Designing a minibinder against ribosomal protein bS20

The target is small ribosomal subunit protein bS20, from unclassified Gammaproteobacteria: MANTKQAEKRNRQNEKNRQNNKWQISRMRTAIKNVRLQIAAKDYAESMNAFKIATSFIDRLESKGKIHCNTAARLKSRLNAAIKALLPVADAS

The starting design is a 64-residue minibinder: SPEDQEALESLPRANDARVDEIKAKGLSEEEEGPAVLYASLDYMQNLADELDEQEDRAAAEENQ

Here is the predicted structure of the unmutated complex.
């Protein structure tokens, strides 16, 4: 009897957390789609903006323990190098 | 869960193998960059899909 209201509160909190997590995953998918779209449109400034949003989700997943820090670092380094390879001329000097 | 953790860890291993295959082809820089980028975006998409499924599994187990 003493813990019934706490159990109900904990269940509502768990459901709110799950809904927030699913919302964040949906935002992650949107960021990935936007990177693809901006690269296809050759809008590299917007590609970099979308890329920063997408990599912020990698950092979030690392902080939650969903992916190992070495994996997160490798993915971010790989993505950085790949998107820089698409930049026009500016780094060619 | 151990099953959830293994699924999350298998995705980066598959992505590393895919990137190694791309680099082994000896492509020009102009070709390799896009190939690695799109392979890495595909991995991020697969990661999002796995996390979404894990949230659904956790909810189902909580309701048992």
């Amino acid at each position: 009897m003493a813990n019934t209201k706490q159990a109900e509160k904990r269940n509502r909190q768990n459901e709110k957390n799950r809904q927030n997590n699913k919302w964040q995953i949906s935002r992650m998918r949107t960021a990935i789609k936007n990177v693809r779209l901006q690269i296809a449109a050759k809008d590299y400034a917007e590609s970099m903006n979308a890329f920063k949003i997408a990599t912020s989700f990698i950092d979030r997943l690392e902080s939650k323990g969903k992916i190992h820090c070495n994996t997160a670092a490798r993915l971010k380094s790989r993505l950085n190098a790949a998107i820089k390879a698409l930049l026009p001329v500016a780094d060619a000097s | 869960s151990p099953e959830d953790q293994e699924a999350l860890e298998s995705l980066p291993r598959a992505n590393d193998a895919r990137v190694d295959e791309i680099k082994a082809k000896g492509l020009s820089e102009e070709e390799e960059g896009p190939a690695v980028l799109y392979a890495s975006l595909d991995y991020m998409q697969n990661l999002a899909d796995e996390l979404d499924e894990q949230e659904d599994r956790a909810a189902a187990e909580e309701n048992q």

The site is largely helical. Target residues Ile25, Met28, Ile32, Ile39, Leu61, Leu75, Leu79 and Leu86 form a hydrophobic surface, bordered by the positively charged Lys22, Arg29, Arg36, Arg74 and Arg78. The binder lays its second helix along this surface, while its first helix meets the target between Lys66 and Arg78.

All structures and outcomes here are computed rather than measured, with each replacement's effect judged from a predicted interface. Every step modifies the current lead, meaning the best design so far.

1. Problem: Does the variant with tyrosine in place of Asn15 gain or lose affinity compared with the starting design? Solution: It gains predicted affinity and becomes the current lead. Asparagine, on the binder's first helix, only grazes target Leu75 and Arg78, whereas tyrosine rests against both. Its broad ring probably covers the leucine and the arginine's hydrocarbon stem better than a small amide can.

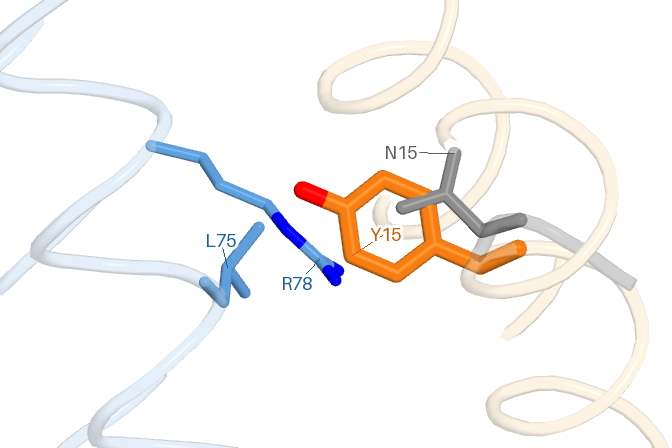
Tyrosine (orange) in place of binder Asn15 (gray), with target Leu75 and Arg78 (blue). The close-ups each come from a single predicted structure, whose polar contacts are dashed; the text follows the consensus of the predictions, so the two can differ.

2. Problem: Were the binder to carry arginine in place of Glu30, how would it fare? Solution: Likely on par with the current lead, which stays. Neither side chain keeps a lasting contact with the target from this second-helix position, which may be why even a charge reversal matters so little.

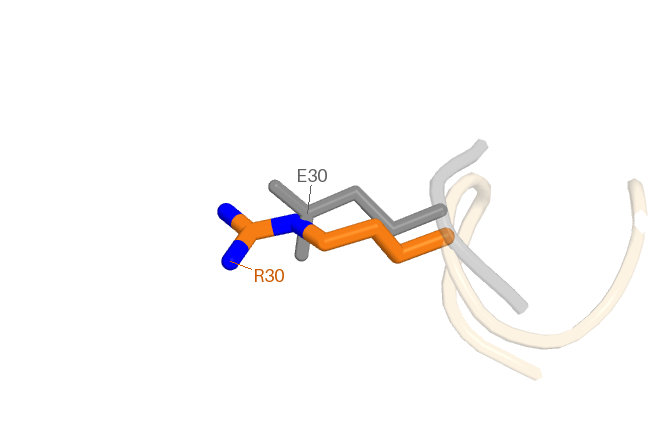
Arginine in place of binder Glu30, with no target residue near enough to draw.

3. Problem: How would you describe the impact on binding of valine in place of Tyr15 together with phenylalanine in place of Asp49? Solution: Strongly negative, by prediction, and the pair is dropped. In the current lead, Tyr15 lies against target Leu75 and Arg78, while Asp49, on the second helix, forms a salt bridge with target Arg29. The variant cannot be placed reliably on the target, so its contacts are unknown. Losing the ring, the charge or both could be responsible.

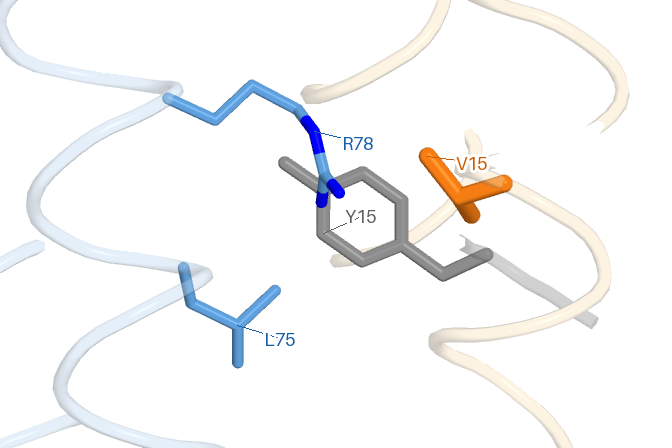
Valine in place of binder Tyr15, with target Leu75 and Arg78.

4. Problem: Does tryptophan in place of Pro34 raise or lower affinity? Solution: Neither; predicted affinity is conserved, and proline stays. From the second helix, proline contacts target Leu86, and tryptophan reaches target Ile39 as well. The added hydrophobic contact brings no evident benefit, for reasons the contacts do not reveal.

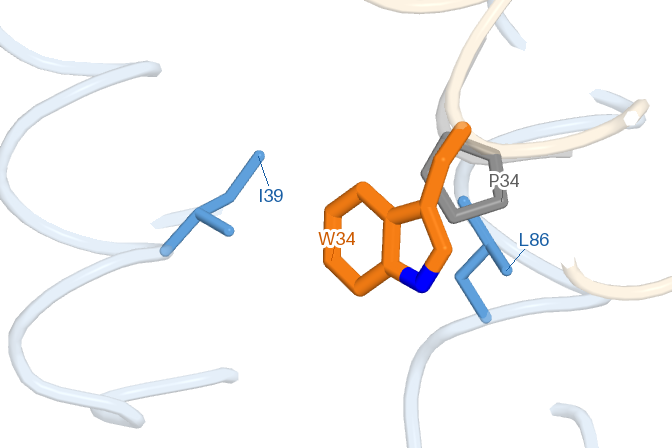
Tryptophan in place of binder Pro34, with target Ile39 and Leu86.

5. Problem: How would a binder with alanine in place of Gly33 fare? Solution: Likely better than the current lead, which it succeeds. Glycine lightly brushes target Ala82 and Ala85, and alanine extends that light touch to target Leu86. A methyl group plausibly suits this nonpolar patch, and it may also steady the binder's second helix, since alanine favors helices more than glycine does.

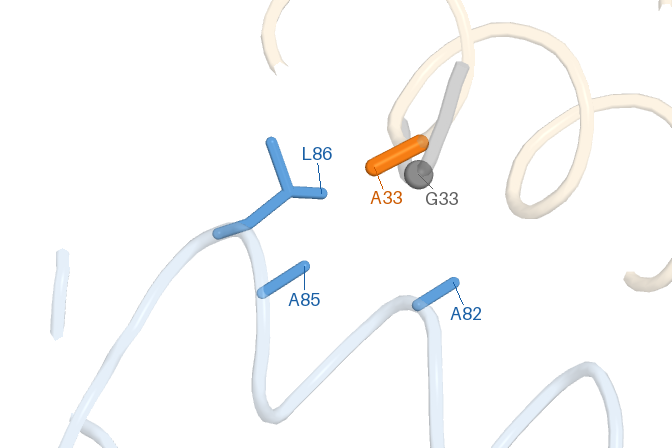
Alanine in place of binder Gly33, with target Ala82, Ala85 and Leu86.

6. Problem: What impact does lysine in place of Glu62 have on binding? Solution: A negligible one is expected, so glutamate remains. Near the binder's C-terminus, glutamate skims target Asn14, while lysine skims both Asn11 and Asn14. A salt bridge also appears between binder Asp56 and target Arg18. Position 62 seems too peripheral to count for much.

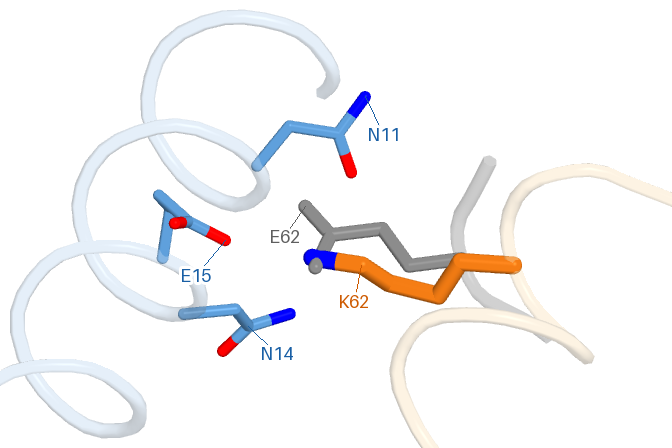
Lysine in place of binder Glu62, with target Asn11, Asn14 and Glu15.

7. Problem: Is affinity gained or lost with tyrosine in place of Asp42? Solution: Neither; computed affinity holds, and the current lead stands. Aspartate, on the second helix, forms a salt bridge with target Arg36, whereas tyrosine finds no stable partner. Binder Met44 also loses contact with target Ala54. Both interactions appear dispensable in this setting.

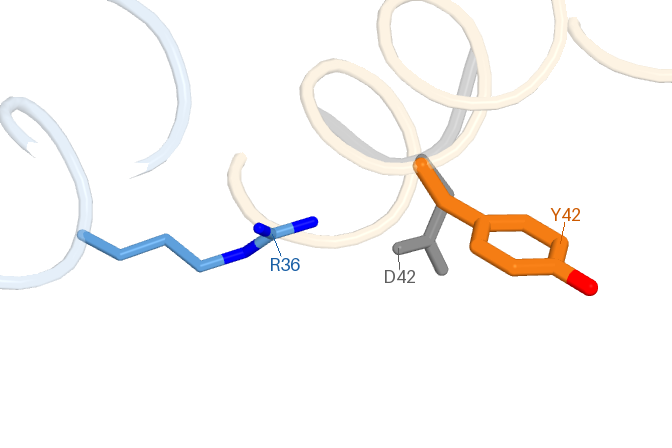
Tyrosine in place of binder Asp42, with target Arg36.

8. Problem: Were the binder to carry valine in place of Leu51, how would it fare? Solution: Likely worse than the current lead, so leucine is kept. From the second helix, leucine spans target Ile25, Leu61 and Lys66, but valine reaches only Leu61. Elsewhere, binder Met44 gains contact with target Leu79, while binder Val36 and Glu55 lose their packing against target Arg78 and Lys22, respectively. Valine is probably too short for this space, and its branching is less suited to a helix.

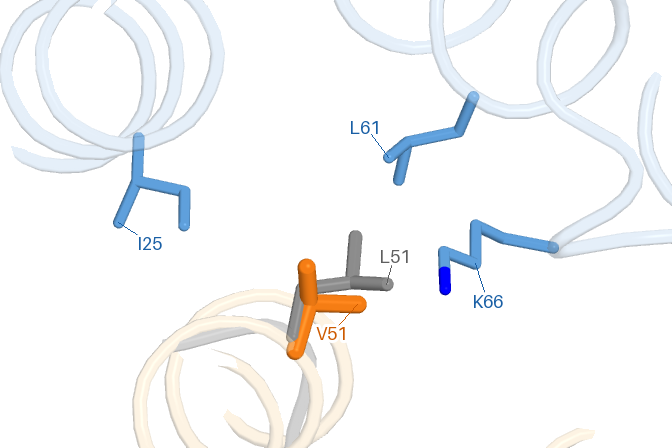
Valine in place of binder Leu51, with target Ile25, Leu61 and Lys66.

9. Problem: How would you describe the impact of glutamate in place of Asp42? Solution: Negligible for predicted binding, and aspartate stays. Glutamate keeps the charge, yet the salt bridge with target Arg36 fades to a glancing contact, while binder Glu29 settles against target Ala85. As with tyrosine here, the result suggests that this bridge contributes little.

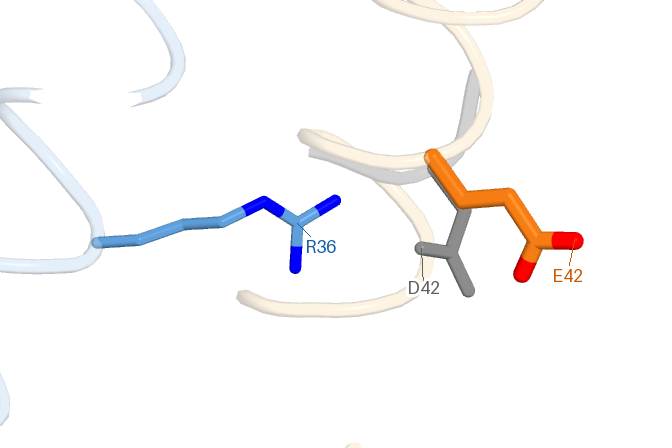
Glutamate in place of binder Asp42, with target Arg36.

10. Problem: Does the variant with leucine in place of Tyr15 and phenylalanine in place of Leu41 gain or lose affinity? Solution: It loses a great deal of predicted affinity and is set aside. Position 15 shifts from target Leu75 to Arg78. On the second helix, phenylalanine keeps Leu41's contacts with target Ile32, Val35 and Leu79, but trades Arg36 for Met28 and Ala50. Binder Glu9 picks up target Ile67, His68 and Thr71, while binder Val36, Ser40 and Tyr43 part from target Arg78, Leu79 and Thr71, respectively. Such scattered changes suggest that the binder sits differently, though neither replacement can be blamed alone.

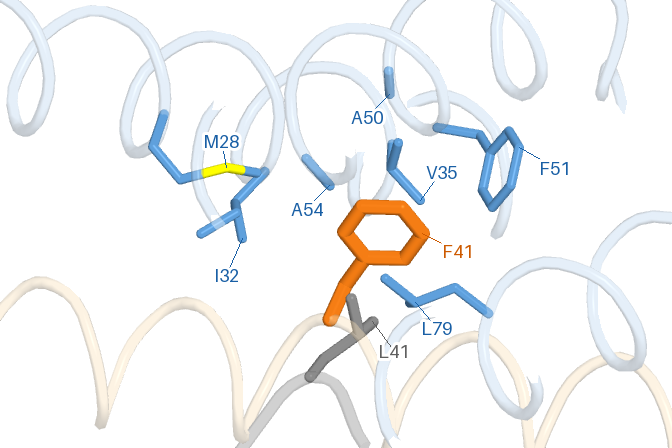
Phenylalanine in place of binder Leu41, among target residues including Met28, Ile32, Val35, Ala50 and Leu79.

11. Problem: How would the binder fare with glutamate in place of Gln45 and asparagine in place of Asp49? Solution: Likely level with the current lead, so neither is adopted. On the second helix, Gln45 only brushes target Arg29, Ile32 and Arg36, whereas glutamate leans on Ile32 and forms a salt bridge with Arg36. Meanwhile, the bridge from position 49 to target Arg29 becomes a hydrogen bond. The effects may cancel, or both may be small.

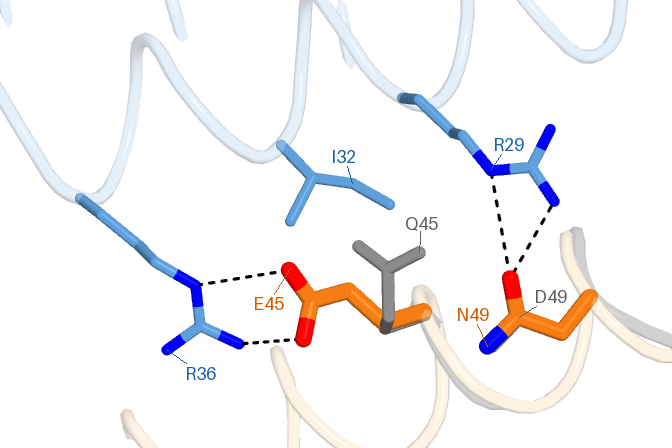
Glutamate and asparagine in place of binder Gln45 and Asp49, with target Arg29, Ile32 and Arg36.

12. Problem: What is the impact on binding of tyrosine in place of Pro34 plus leucine in place of Glu62? Solution: Negligible, as modelled, and the current lead is unchanged. Tyrosine retains proline's contact with target Leu86, adds Ile39 and hydrogen-bonds to target Tyr44. Leucine, like glutamate, hardly reaches target Asn14, and binder Val36 loses contact with target Arg78. Again, a design with a large ring at position 34 touches more there without faring better.

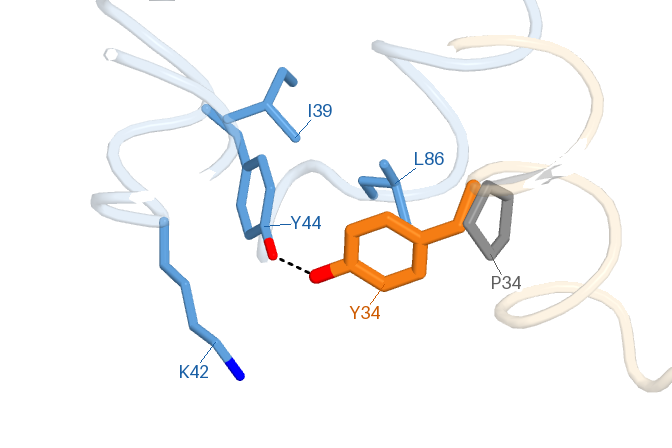
Tyrosine in place of binder Pro34, with target Ile39, Lys42, Tyr44 and Leu86.

13. Problem: Does affinity rise or fall with aspartate in place of Tyr15 and glycine in place of Ala33? Solution: Predicted affinity falls sharply, and both are rejected. Aspartate exchanges tyrosine's packing against target Leu75 for a salt bridge with Arg78, and glycine gives up light contacts with target Ala85 and Leu86. Binder Ser40 gains a hydrogen bond to target Arg78, but binder Tyr43 and Met44 lose target Thr71 and Leu75, respectively. The pair removes two earlier gains, and the new polar contacts apparently cannot make up for the lost packing.

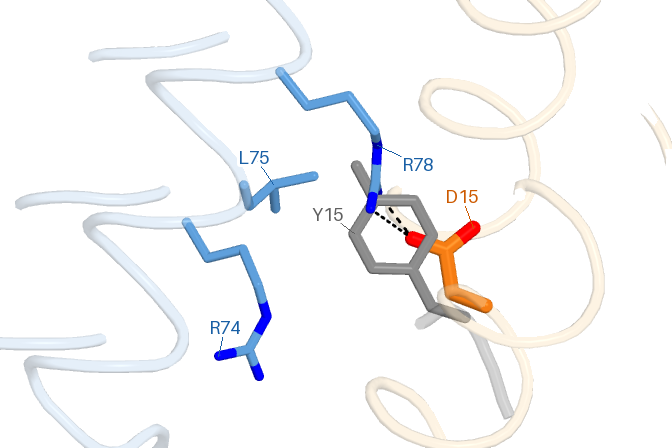
Aspartate in place of binder Tyr15, with target Arg74, Leu75 and Arg78.

14. Problem: Were the binder to carry tyrosine in place of Val19, how would it fare? Solution: Likely on par with the current lead, which keeps valine. Either residue lies against target Arg78 from the first helix. Binder Glu29 gains contact with target Ala85 as binder Leu37 loses target Ala82. Valine seems to supply enough surface already.

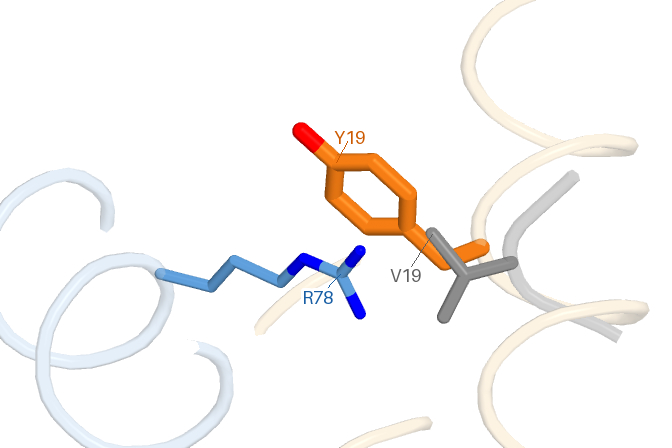
Tyrosine in place of binder Val19, with target Arg78.

15. Problem: How would you describe the impact of alanine in place of Pro34 with aspartate in place of Tyr38? Solution: Positive for predicted binding, and both enter the current lead. On the second helix, Tyr38 scarcely meets target Arg36, whereas aspartate forms a salt bridge with it. Alanine touches target Leu86 more lightly than proline does, and binder Met44 loses target Ala54. The charge pairing, a more regular helix or both may explain the gain; neither replacement is tested alone.

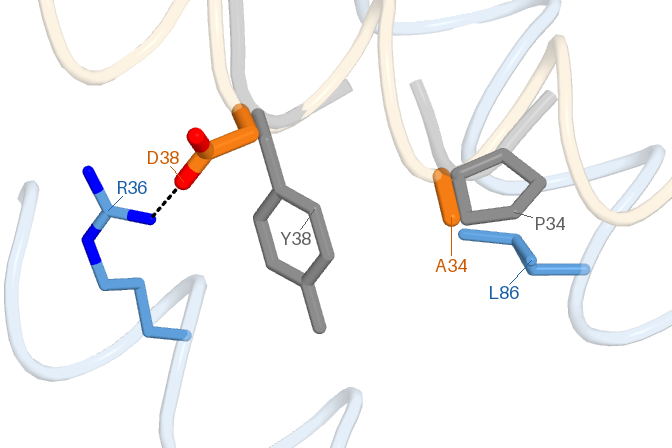
Aspartate and alanine in place of binder Tyr38 and Pro34, with target Arg36 and Leu86.

16. Problem: Does the variant with alanine in place of Pro12 gain or lose affinity? Solution: It gains computed affinity and becomes the current lead. Proline, in the first helix, sits against target Thr71, which alanine only grazes. Binder Ala48 gains contact with target Arg29, and binder Leu47 loses target Leu61. These contacts do not clearly explain the gain. Alanine may relieve strain in the helix, since proline lacks the amide hydrogen used in helical hydrogen bonds.

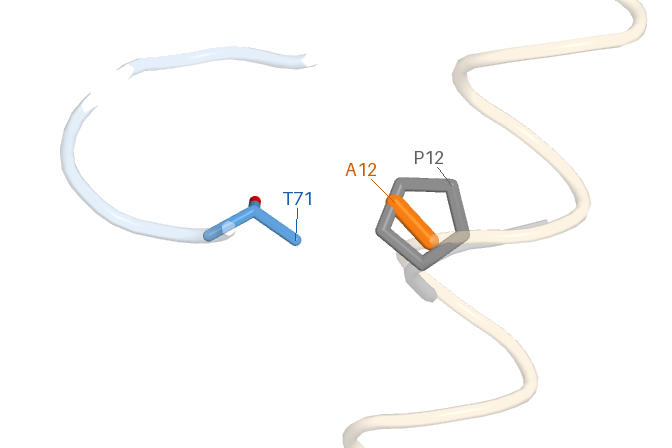
Alanine in place of binder Pro12, with target Thr71.

17. Problem: How would a binder with aspartate in place of Glu9 fare? Solution: Likely much the same as the current lead, so glutamate stays. Neither acid engages the target consistently from this first-helix position, so shortening the side chain presumably disturbs little.

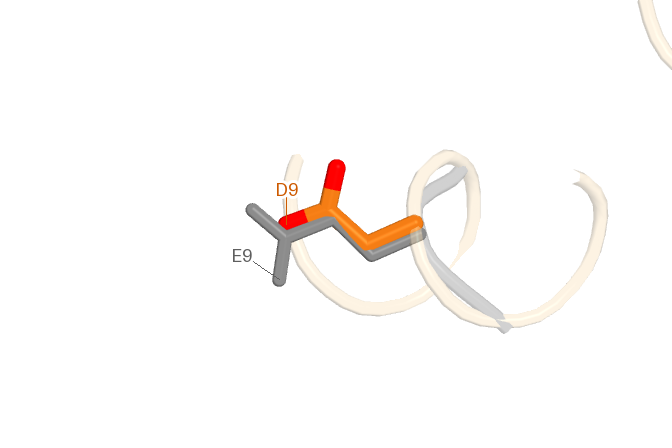
Aspartate in place of binder Glu9, with no target residue near enough to draw.

18. Problem: What impact do isoleucine in place of Ser40 and histidine in place of Tyr43 have on binding? Solution: A strongly negative one is predicted, and neither is kept. In the middle of the second helix, isoleucine adds target Arg78 to serine's contact with Leu79, while histidine keeps target Leu75 but loses Thr71. Binder Glu9 and Tyr15 gain hydrogen bonds to target His68 and Arg78, respectively. However, binder Ala33, Val36 and Leu41 lose their respective contacts with target Ala82, Arg78 and Leu79, and binder Lys23 nears the like-charged target Arg78. Crowding at position 40 or the smaller, more polar ring at 43 could be unseating the helix.

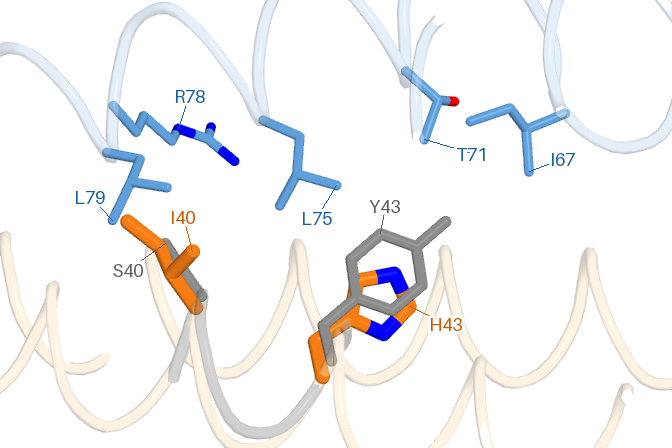
Isoleucine and histidine in place of binder Ser40 and Tyr43, with target Ile67, Thr71, Leu75, Arg78 and Leu79.

The best design overall comes from step 16: SPEDQEALESLARAYDARVDEIKAKGLSEEEEAAAVLDASLDYMQNLADELDEQEDRAAAEENQ

It carries Ala12, Tyr15, Ala33, Ala34 and Asp38, has a confidently modelled interface, and is predicted to fare far better than the starting design.

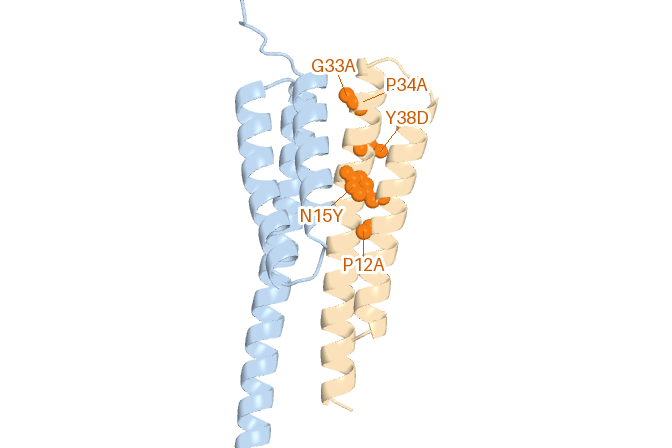
The final complex, with the target pale blue, the binder pale orange and side chains that differ from the start as orange spheres.

The predictions favor a binder whose second helix covers the target's hydrophobic surface with Leu37, Leu41, Tyr43, Met44, Leu47 and Leu51, although not all of these are tested. Single replacements support tyrosine at binder position 15 against target Leu75 and Arg78, the reach of leucine at 51, and helix-friendly alanine at 12 and 33.

Around this core, acidic binder residues 16, 38, 42, 49, 52 and 56 meet the target's arginines and lysines. Binder Asp38 is favored together with Ala34, but not every salt bridge matters, as position 42 suggests. Larger rings at binder positions 19 and 34, or charge reversals at 30 and 62, bring no predicted benefit.

The predictions argue against shortening binder Leu51 to valine. They also disfavor giving up Tyr15, enlarging Leu41 or Ser40, and putting histidine at 43, though that evidence comes from paired replacements. Overall, they favor well-fitted nonpolar packing on regular helices, edged with negative charge.